Designing a minibinder against N-acetylglutamate synthase

The target is a bacterial N-acetylglutamate synthase, and the sequence used here may be just one domain of it. The site is a patch of strands and adjoining loops that mixes hydrophobic and polar side chains.

Target sequence: MRYNLDNKRFVTTHNESGLSSAHTIFHYFQEGDTIRGSYKGGEVKTGLLVGKQTAPNQIMLRFQCITQAGILMSGQSEGTIGQNDAGLLTLEFSWRWLDGDQSGGISHYVEIV

The starting binder is a helical protein of 77 residues: GKEERLKNLEKALQDAKNSGNAFYLESVLYAYIVLAREDGKITDEDVIKYEKEVLKDQYSEEELDKMIEEVLKELNQ

Predicted complex (target, then binder):
Amino acid sequence: MRYNLDNKRFVTTHNESGLSSAHTIFHYFQEGDTIRGSYKGGEVKTGLLVGKQTAPNQIMLRFQCITQAGILMSGQSEGTIGQNDAGLLTLEFSWRWLDGDQSGGISHYVEIV
Amino acid sequence: GKEERLKNLEKALQDAKNSGNAFYLESVLYAYIVLAREDGKITDEDVIKYEKEVLKDQYSEEELDKMIEEVLKELNQ
């Protein structure tokens, strides 16, 4: 099954040590294998991402944001697109920062609209 | 369209309630509130009502009051 993220919004259901929180909302767009999007809320003042669908259920992303403290940060994610029992799209990422201490973690998201 | 967005939000809210995951439930509720406020459809009084009704089993009254204060601050900037 090939998933499509075009015009989908996601919220965080789990994030190890990342900036996304219960108040961070993501908005994805997709044309072909090319993904773009934005996010904001919580510690994120403004964020942008671009990415590529690498398999029917796999994507890789580069993301960047300005934090509420005014700090520019950038990172990468890769992971899987799925669907839960309620029929909502899910995202499960392994992510890391590309600057600073280059820490990372696991994050999970669910489609809301 | 708008009707599909509302159906998906209601699905996500129910899934979050069923999950027992307070973080997930807060995330979905917050997104609902933000999107509804952008559409001009809810008042500050509605925000207070929804936060308390949806999250009452997960948080104390004191915790809810603080959470509501932060949400309203973020919505009204």

Every structure and outcome here comes from computational prediction, with nothing measured at the bench. Each variant is made from the best design so far, called the incumbent, and compared with it. Mutations carry forward only when a variant becomes the incumbent.

Would dropping the variant with asparagine 8 to phenylalanine, tyrosine 24 to glutamine and glutamate 26 to methionine mean missing a better binder? No, drop it; predicted binding declines. On the binder's first helix, Phe8 trades a hydrogen bond to the target's Glu111 for packing against its Leu88 and Val113. On the second helix, Gln24 only grazes the target's Thr13, where tyrosine covers both Thr13 and Val110. Met26 still meets the target's Ala22 but gives up the hydrogen bond to its His23. Any of these losses could contribute.

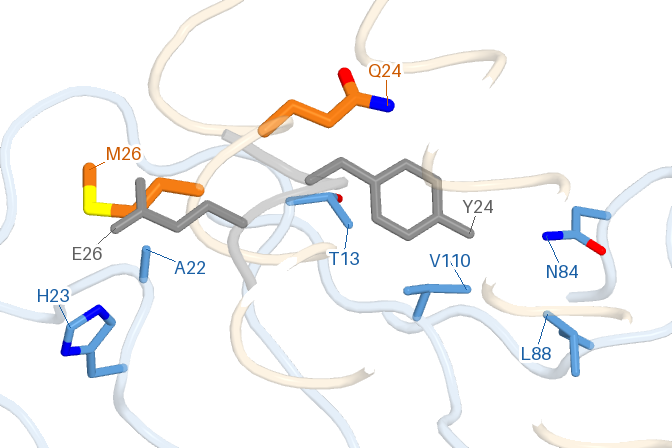
Tyrosine 24 to glutamine and glutamate 26 to methionine, with old side chains gray, new ones orange and target residues, including Thr13, His23 and Val110, blue. Each close-up shows one of several predicted models, with close polar atoms joined by dashes; the discussion ignores those that don't recur across predictions.

Would one anticipate weaker binding from arginine 5 to tryptophan? No, comparable binding is predicted, and the incumbent stays. On the first helix, Arg5 rests against the target's Val113 but also sits near the like charge of its Arg9. Tryptophan makes no lasting contact, so relief from repulsion may offset the lost packing.

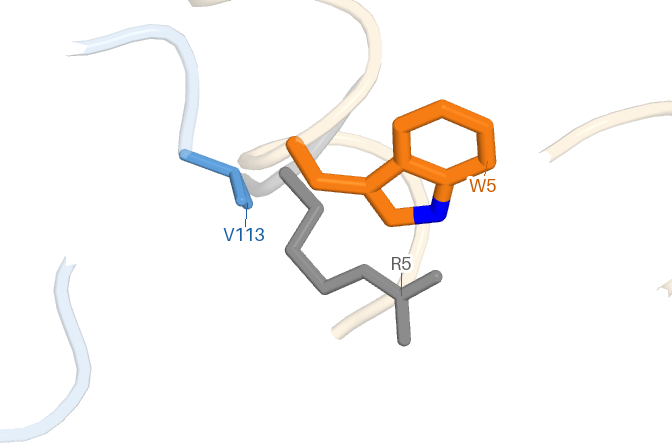
Arginine 5 to tryptophan, with the target's Val113.

Serine 27 to isoleucine leaves binding about equal: true or false? False; the variant is predicted to bind far worse. Ser27, on the second helix, nestles against the target's Val11 and Ala22 and hydrogen bonds to the backbone of its Thr12. With isoleucine, the binder cannot be placed reliably, which suggests too little room for a bulky, branched side chain.

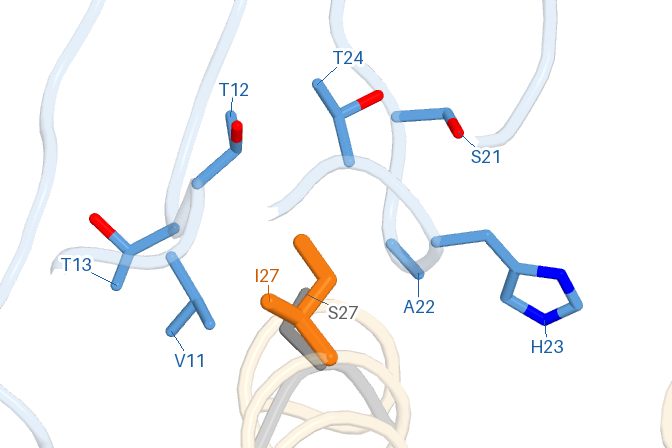
Serine 27 to isoleucine, overlaid on the earlier pose, with the target's Val11, Thr12 and Ala22.

Would leaving out phenylalanine 23 to lysine mean missing a better binder? Yes, keep it; predicted binding improves, and it becomes the incumbent. Early in the second helix, Phe23 lies across the target's Thr12, Thr13, Ser21 and Ala22, while lysine touches only Thr13 and Ala22. The binder's neighboring Tyr24 gains contact with the target's Val11. A flexible, charged side chain may suit this largely polar patch better than an aromatic ring does.

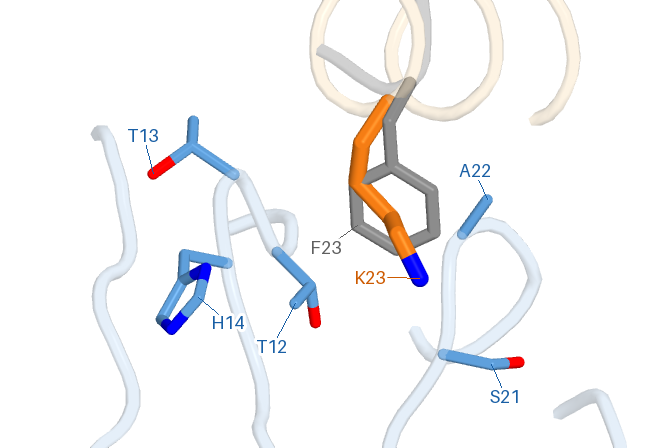
Phenylalanine 23 to lysine, with the target's Thr12, Thr13, Ser21 and Ala22.

Should serine 27 to alanine be expected to bind less well than the incumbent? Yes, weaker binding is predicted. Alanine keeps the packing against the target's Val11 and Ala22 but has no hydroxyl to offer the backbone of its Thr12. That bond may matter in this design, although the binder's Leu9 also slips from the target's Ile112 to Val113.

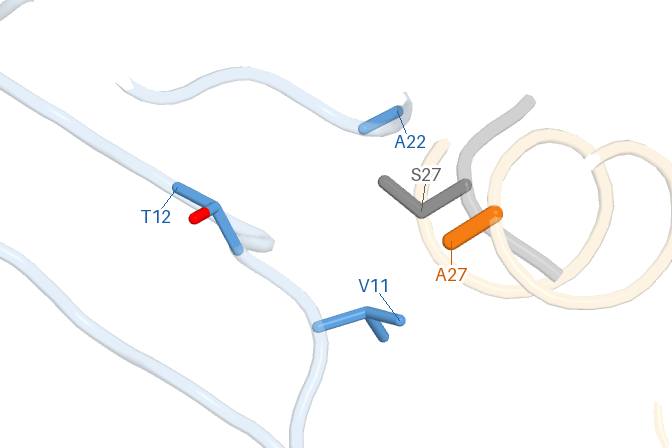
Serine 27 to alanine, with the target's Val11, Thr12 and Ala22.

A variant with tyrosine 24 to methionine, tyrosine 30 to leucine and alanine 31 to tryptophan binds about as well as the incumbent: true or false? False; predicted binding is much worse, with no dependable bound arrangement. In the incumbent's second helix, Tyr24 covers the target's Val11, Thr13 and Val110, and Tyr30 leans on its His23. The binder's Ala31 just brushes the target's Val11, Ile25 and Ile112. Losing either ring or crowding in a tryptophan could be responsible.

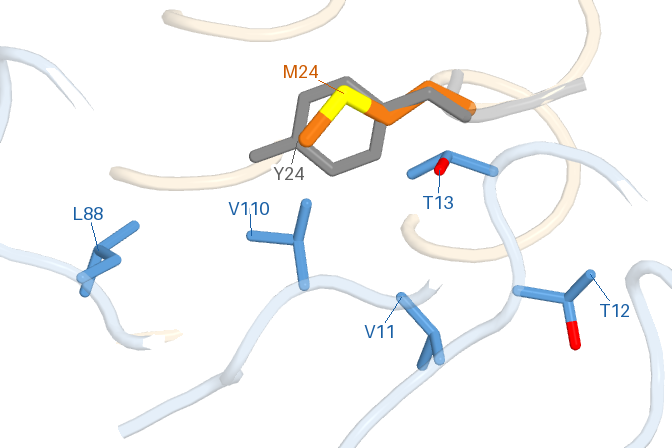
Tyrosine 24 to methionine, overlaid on the earlier pose, with the target's Val11, Thr13 and Val110.

Would discarding tyrosine 30 to serine cost us a better binder? No; predicted binding falls sharply, and the binder has no clear position on the target. Serine is probably too short to replace the ring that lies against the target's His23.

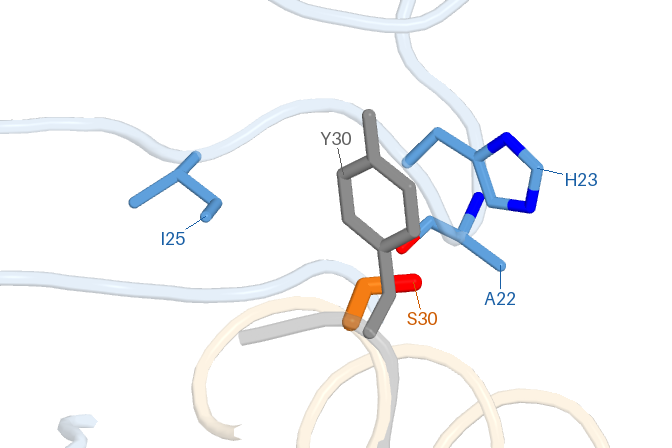
Tyrosine 30 to serine, overlaid on the earlier pose, with the target's Ala22, His23 and Ile25.

Would one anticipate weaker binding from serine 27 to threonine? Yes, far weaker binding is predicted, and no convincing complex emerges. Threonine retains a hydroxyl that could in principle bond to the target's Thr12 backbone, but it adds a methyl branch. As with isoleucine, the space beside the target's Val11 and Ala22 appears too tight.

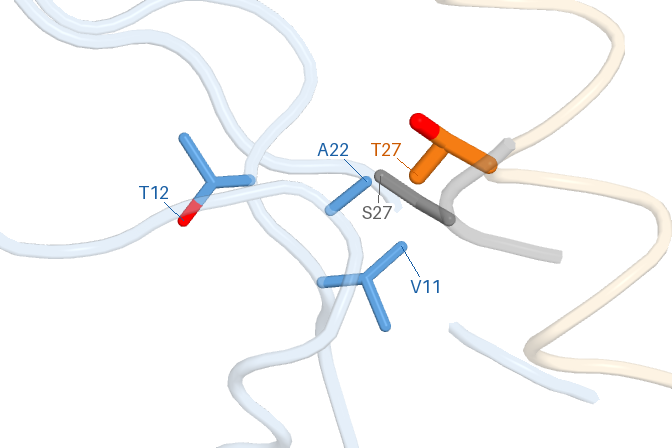
Serine 27 to threonine, with the target's Val11, Thr12 and Ala22.

Arginine 5 to glutamine makes little difference to binding: true or false? False; modelled binding is far worse. Glutamine removes the like charge near the target's Arg9 but loses most of arginine's packing there, and the binder's Tyr24 leaves the target's Val11. Since tryptophan is tolerated in the starting design without any lasting contact, these changes do not readily explain so large a decline.

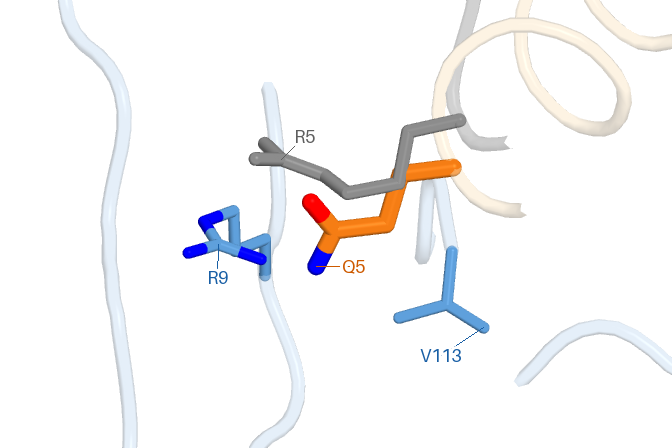
Arginine 5 to glutamine, with the target's Arg9 and Val113.

Would dropping the variant with glycine 20 to lysine, valine 34 to threonine and glutamate 70 to serine mean missing a better binder? Yes, keep it; predicted binding is far better, and all three mutations join Lys23 in the new incumbent. On the second helix, Thr34 settles against the target's Ile25, where the outgoing valine has no stable contact. Ser70, on the fourth helix, now grazes the target's His23, while loop position 20 makes no lasting contact before or after.

Elsewhere, the binder's Asp15 gains a hydrogen bond to the target's Asn84 and packing against its Ala86 and Leu88, and the binder's Arg5 parts from the target's Arg9. The whole binder may be seated better, but no single mutation can take the credit.

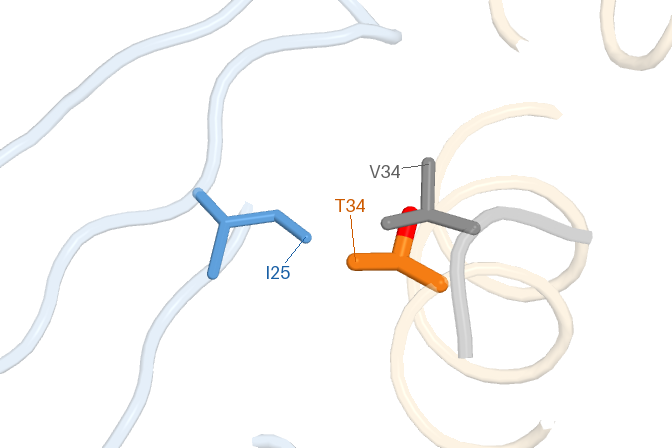
Valine 34 to threonine, with the target's Ile25.

Should glutamate 74 to lysine be expected to weaken binding? Yes, the predicted loss is large. From the fourth helix, Glu74 lies against the target's His23 and hydrogen bonds both to it and to the backbone of the target's Gly42. With lysine the binder shifts: Lys74 bonds to the target's Val113 backbone instead, and the binder's Tyr30 loses its bond to the His23 backbone. A likely reason is that lysine's charged amine cannot accept hydrogen bonds as a carboxylate does.

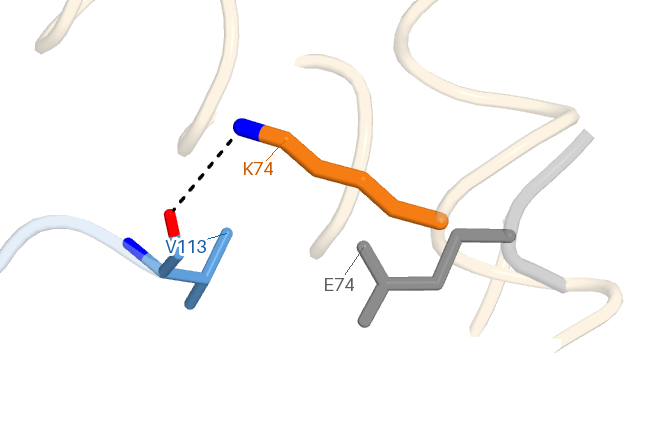
Glutamate 74 to lysine, with the old binder overlaid on the new pose and the target's Val113 drawn.

Combining asparagine 8 to leucine, tyrosine 24 to threonine and tyrosine 32 to aspartate leaves binding about equal: true or false? False; computed binding is far worse, and the binder's placement becomes uncertain. In the incumbent, Asn8 touches the target's Val113 and Tyr24 covers its Thr13 and Val110. Tyr32, on the second helix, rests on the target's Ile112 and bonds to its Val113 backbone. Replacing two rings with short polar groups plausibly strips away hydrophobic packing, though the three effects cannot be separated.

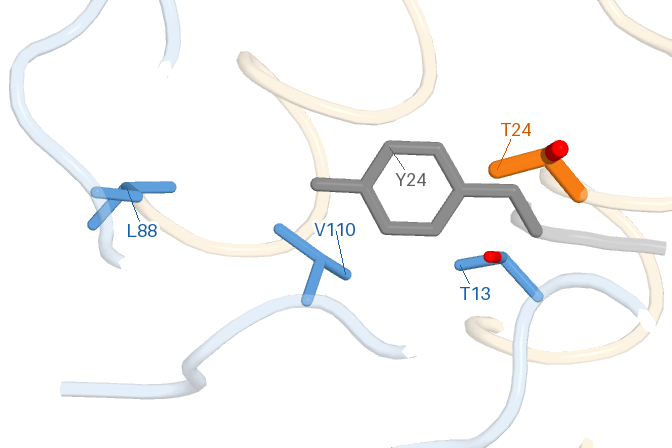
Tyrosine 24 to threonine, with the target's Thr13, Leu88 and Val110.

Would setting aside valine 71 to tyrosine mean overlooking a better binder? No, drop it; predicted binding declines steeply, with no trustworthy fit to the target. Val71, on the fourth helix, only skims the target's His23. A much larger ring might crowd that residue or disturb the binder's own helices, but the contacts do not settle the cause.

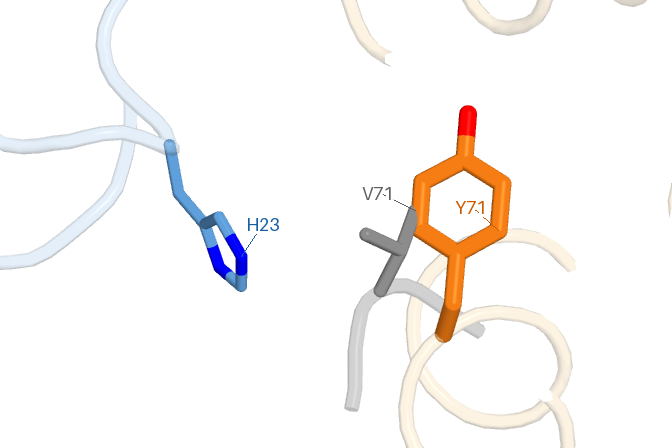
Valine 71 to tyrosine, overlaid on the earlier pose, with the target's His23.

Would one anticipate weaker binding from tyrosine 30 to asparagine? Yes, much weaker binding is predicted, and the complex is poorly defined. In this incumbent, Tyr30 lies against the target's His23 and Ile25 and hydrogen bonds to the His23 backbone. Asparagine can form hydrogen bonds too, but like serine it probably lacks the reach and broad surface needed here.

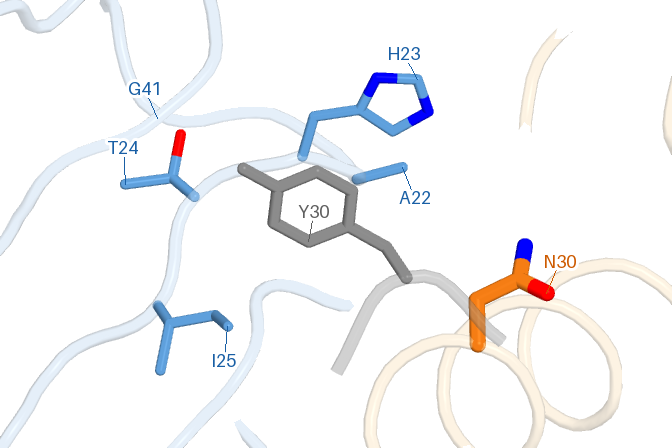
Tyrosine 30 to asparagine, overlaid on the earlier pose, with the target's His23, Thr24 and Ile25.

A variant with serine 27 to alanine, threonine 34 to valine and glutamate 74 to aspartate roughly matches the incumbent: true or false? False; it is predicted to bind far worse. Ala27 lacks the bond to the target's Thr12, and Val34 loses hold of its Ile25. The shorter Asp74 still bonds to the target's Gly42 backbone but no longer engages its His23. The binder's Asp15 also loses the target's Asn84, Ala86 and Leu88. This variant alone cannot show which mutation does the damage.

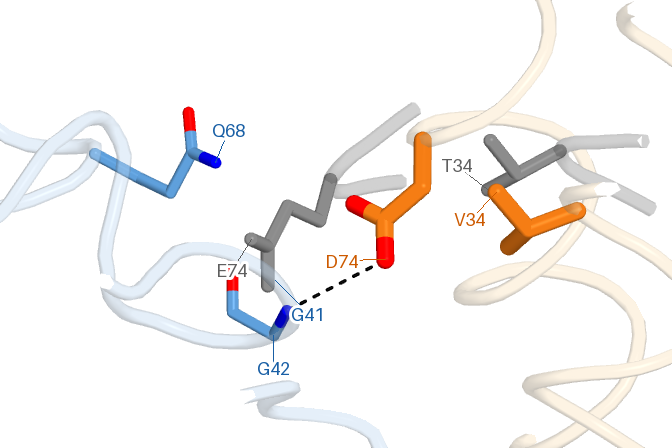
Glutamate 74 to aspartate and threonine 34 to valine, with the old binder overlaid on the new pose and the target's Gly41, Gly42 and Gln68 drawn.

Would skipping serine 27 to alanine on its own, in the present incumbent, mean missing a better binder? Yes, keep it; predicted binding improves, and it becomes the incumbent. Alanine again keeps the packing against the target's Val11 and Ala22 and forfeits the bond to its Thr12, but this time no other contacts change.

The same mutation is unfavorable before the changes at binder positions 20, 34 and 70, so its effect depends on the surrounding design. Perhaps a binder held more firmly elsewhere can spare the bond and profit from alanine's nonpolar surface and preference for helices. The result also points to Val34, Asp74 or both in the preceding variant's decline.

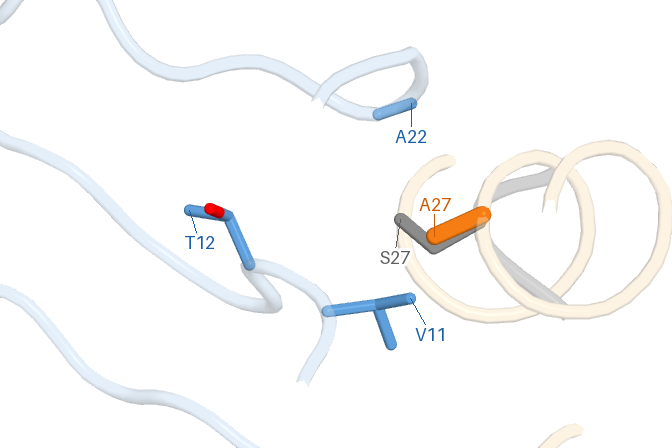
Serine 27 to alanine, with the target's Val11, Thr12 and Ala22.

Should alanine 27 to glycine be expected to bind less well? Yes, far weaker binding is predicted. Without its methyl group, the residue hardly reaches the target's Val11 and Ala22. The binder also loses the hydrogen bonds from Asp15 to the target's Asn84 and from Asn21 to the target's Thr13 backbone. Glycine probably leaves a gap and may loosen the helix.

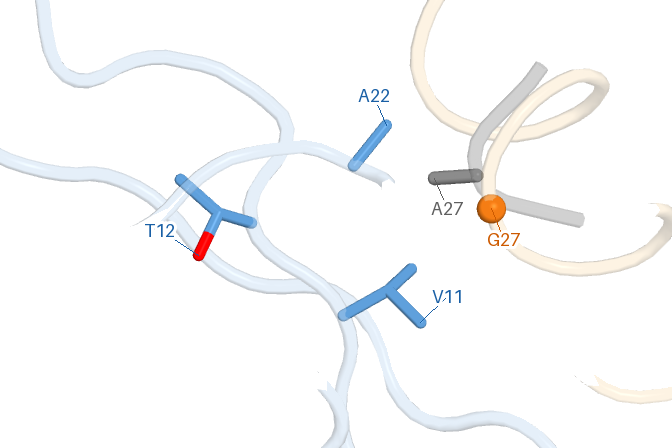
Alanine 27 to glycine, with the target's Val11, Thr12 and Ala22.

Arginine 5 to leucine leaves binding about where it is: true or false? False; predicted binding is much worse. Both side chains make only glancing contact with the target's Val113, and the one other change is new packing between the binder's Lys11 and the target's Leu88. The contacts do not explain this result.

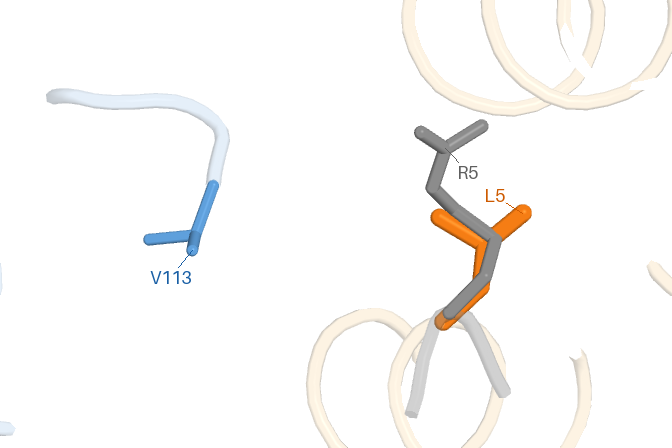
Arginine 5 to leucine, with the target's Val113.

The best design overall carries glycine 20 to lysine, phenylalanine 23 to lysine, serine 27 to alanine, valine 34 to threonine and glutamate 70 to serine. It is predicted to bind far better than the starting design, and its interface is modelled with confidence.

Final sequence: GKEERLKNLEKALQDAKNSKNAKYLEAVLYAYITLAREDGKITDEDVIKYEKEVLKDQYSEEELDKMIESVLKELNQ

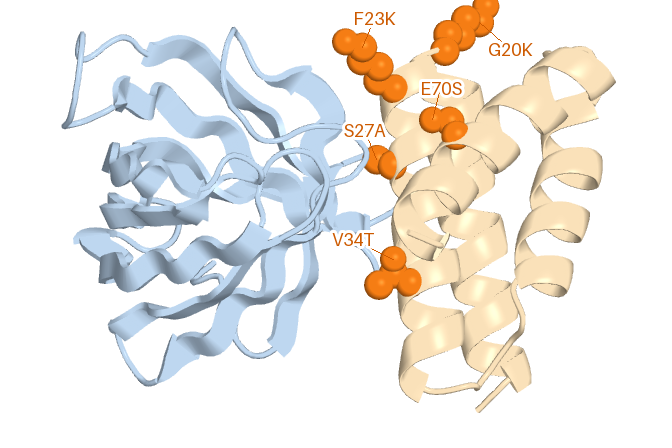
The whole final complex, with the target pale blue, the binder pale orange and side chains that differ from the start as orange spheres.

Against this target, the predictions favor an interface built around the binder's second helix, with a small residue flanked by tyrosines. Position 27 needs alanine or serine against the target's Val11 and Ala22, with alanine preferred in the final setting. Tyr30 supplies a ring against the target's His23 and Ile25, plus a backbone hydrogen bond. Tyr24 covers the target's Thr13 and Val110, while the binder's Ala31 and Tyr32 meet the target's Ile112, although these three positions are tested only in combinations.

Around that core, the favored design uses acidic side chains for hydrogen bonds: Glu26 and Glu74 to the target's His23, and Asp15 to its Asn84. The predictions also prefer lysine to phenylalanine at binder position 23, and favor Lys20, Thr34 and Ser70 as a set. They argue against glycine or branched side chains at 27, short polar ones at 30, tyrosine at 71 and a reversed charge at 74. They also disfavor glutamine or leucine in place of the binder's Arg5, so a residue with little visible contact is not necessarily free to change.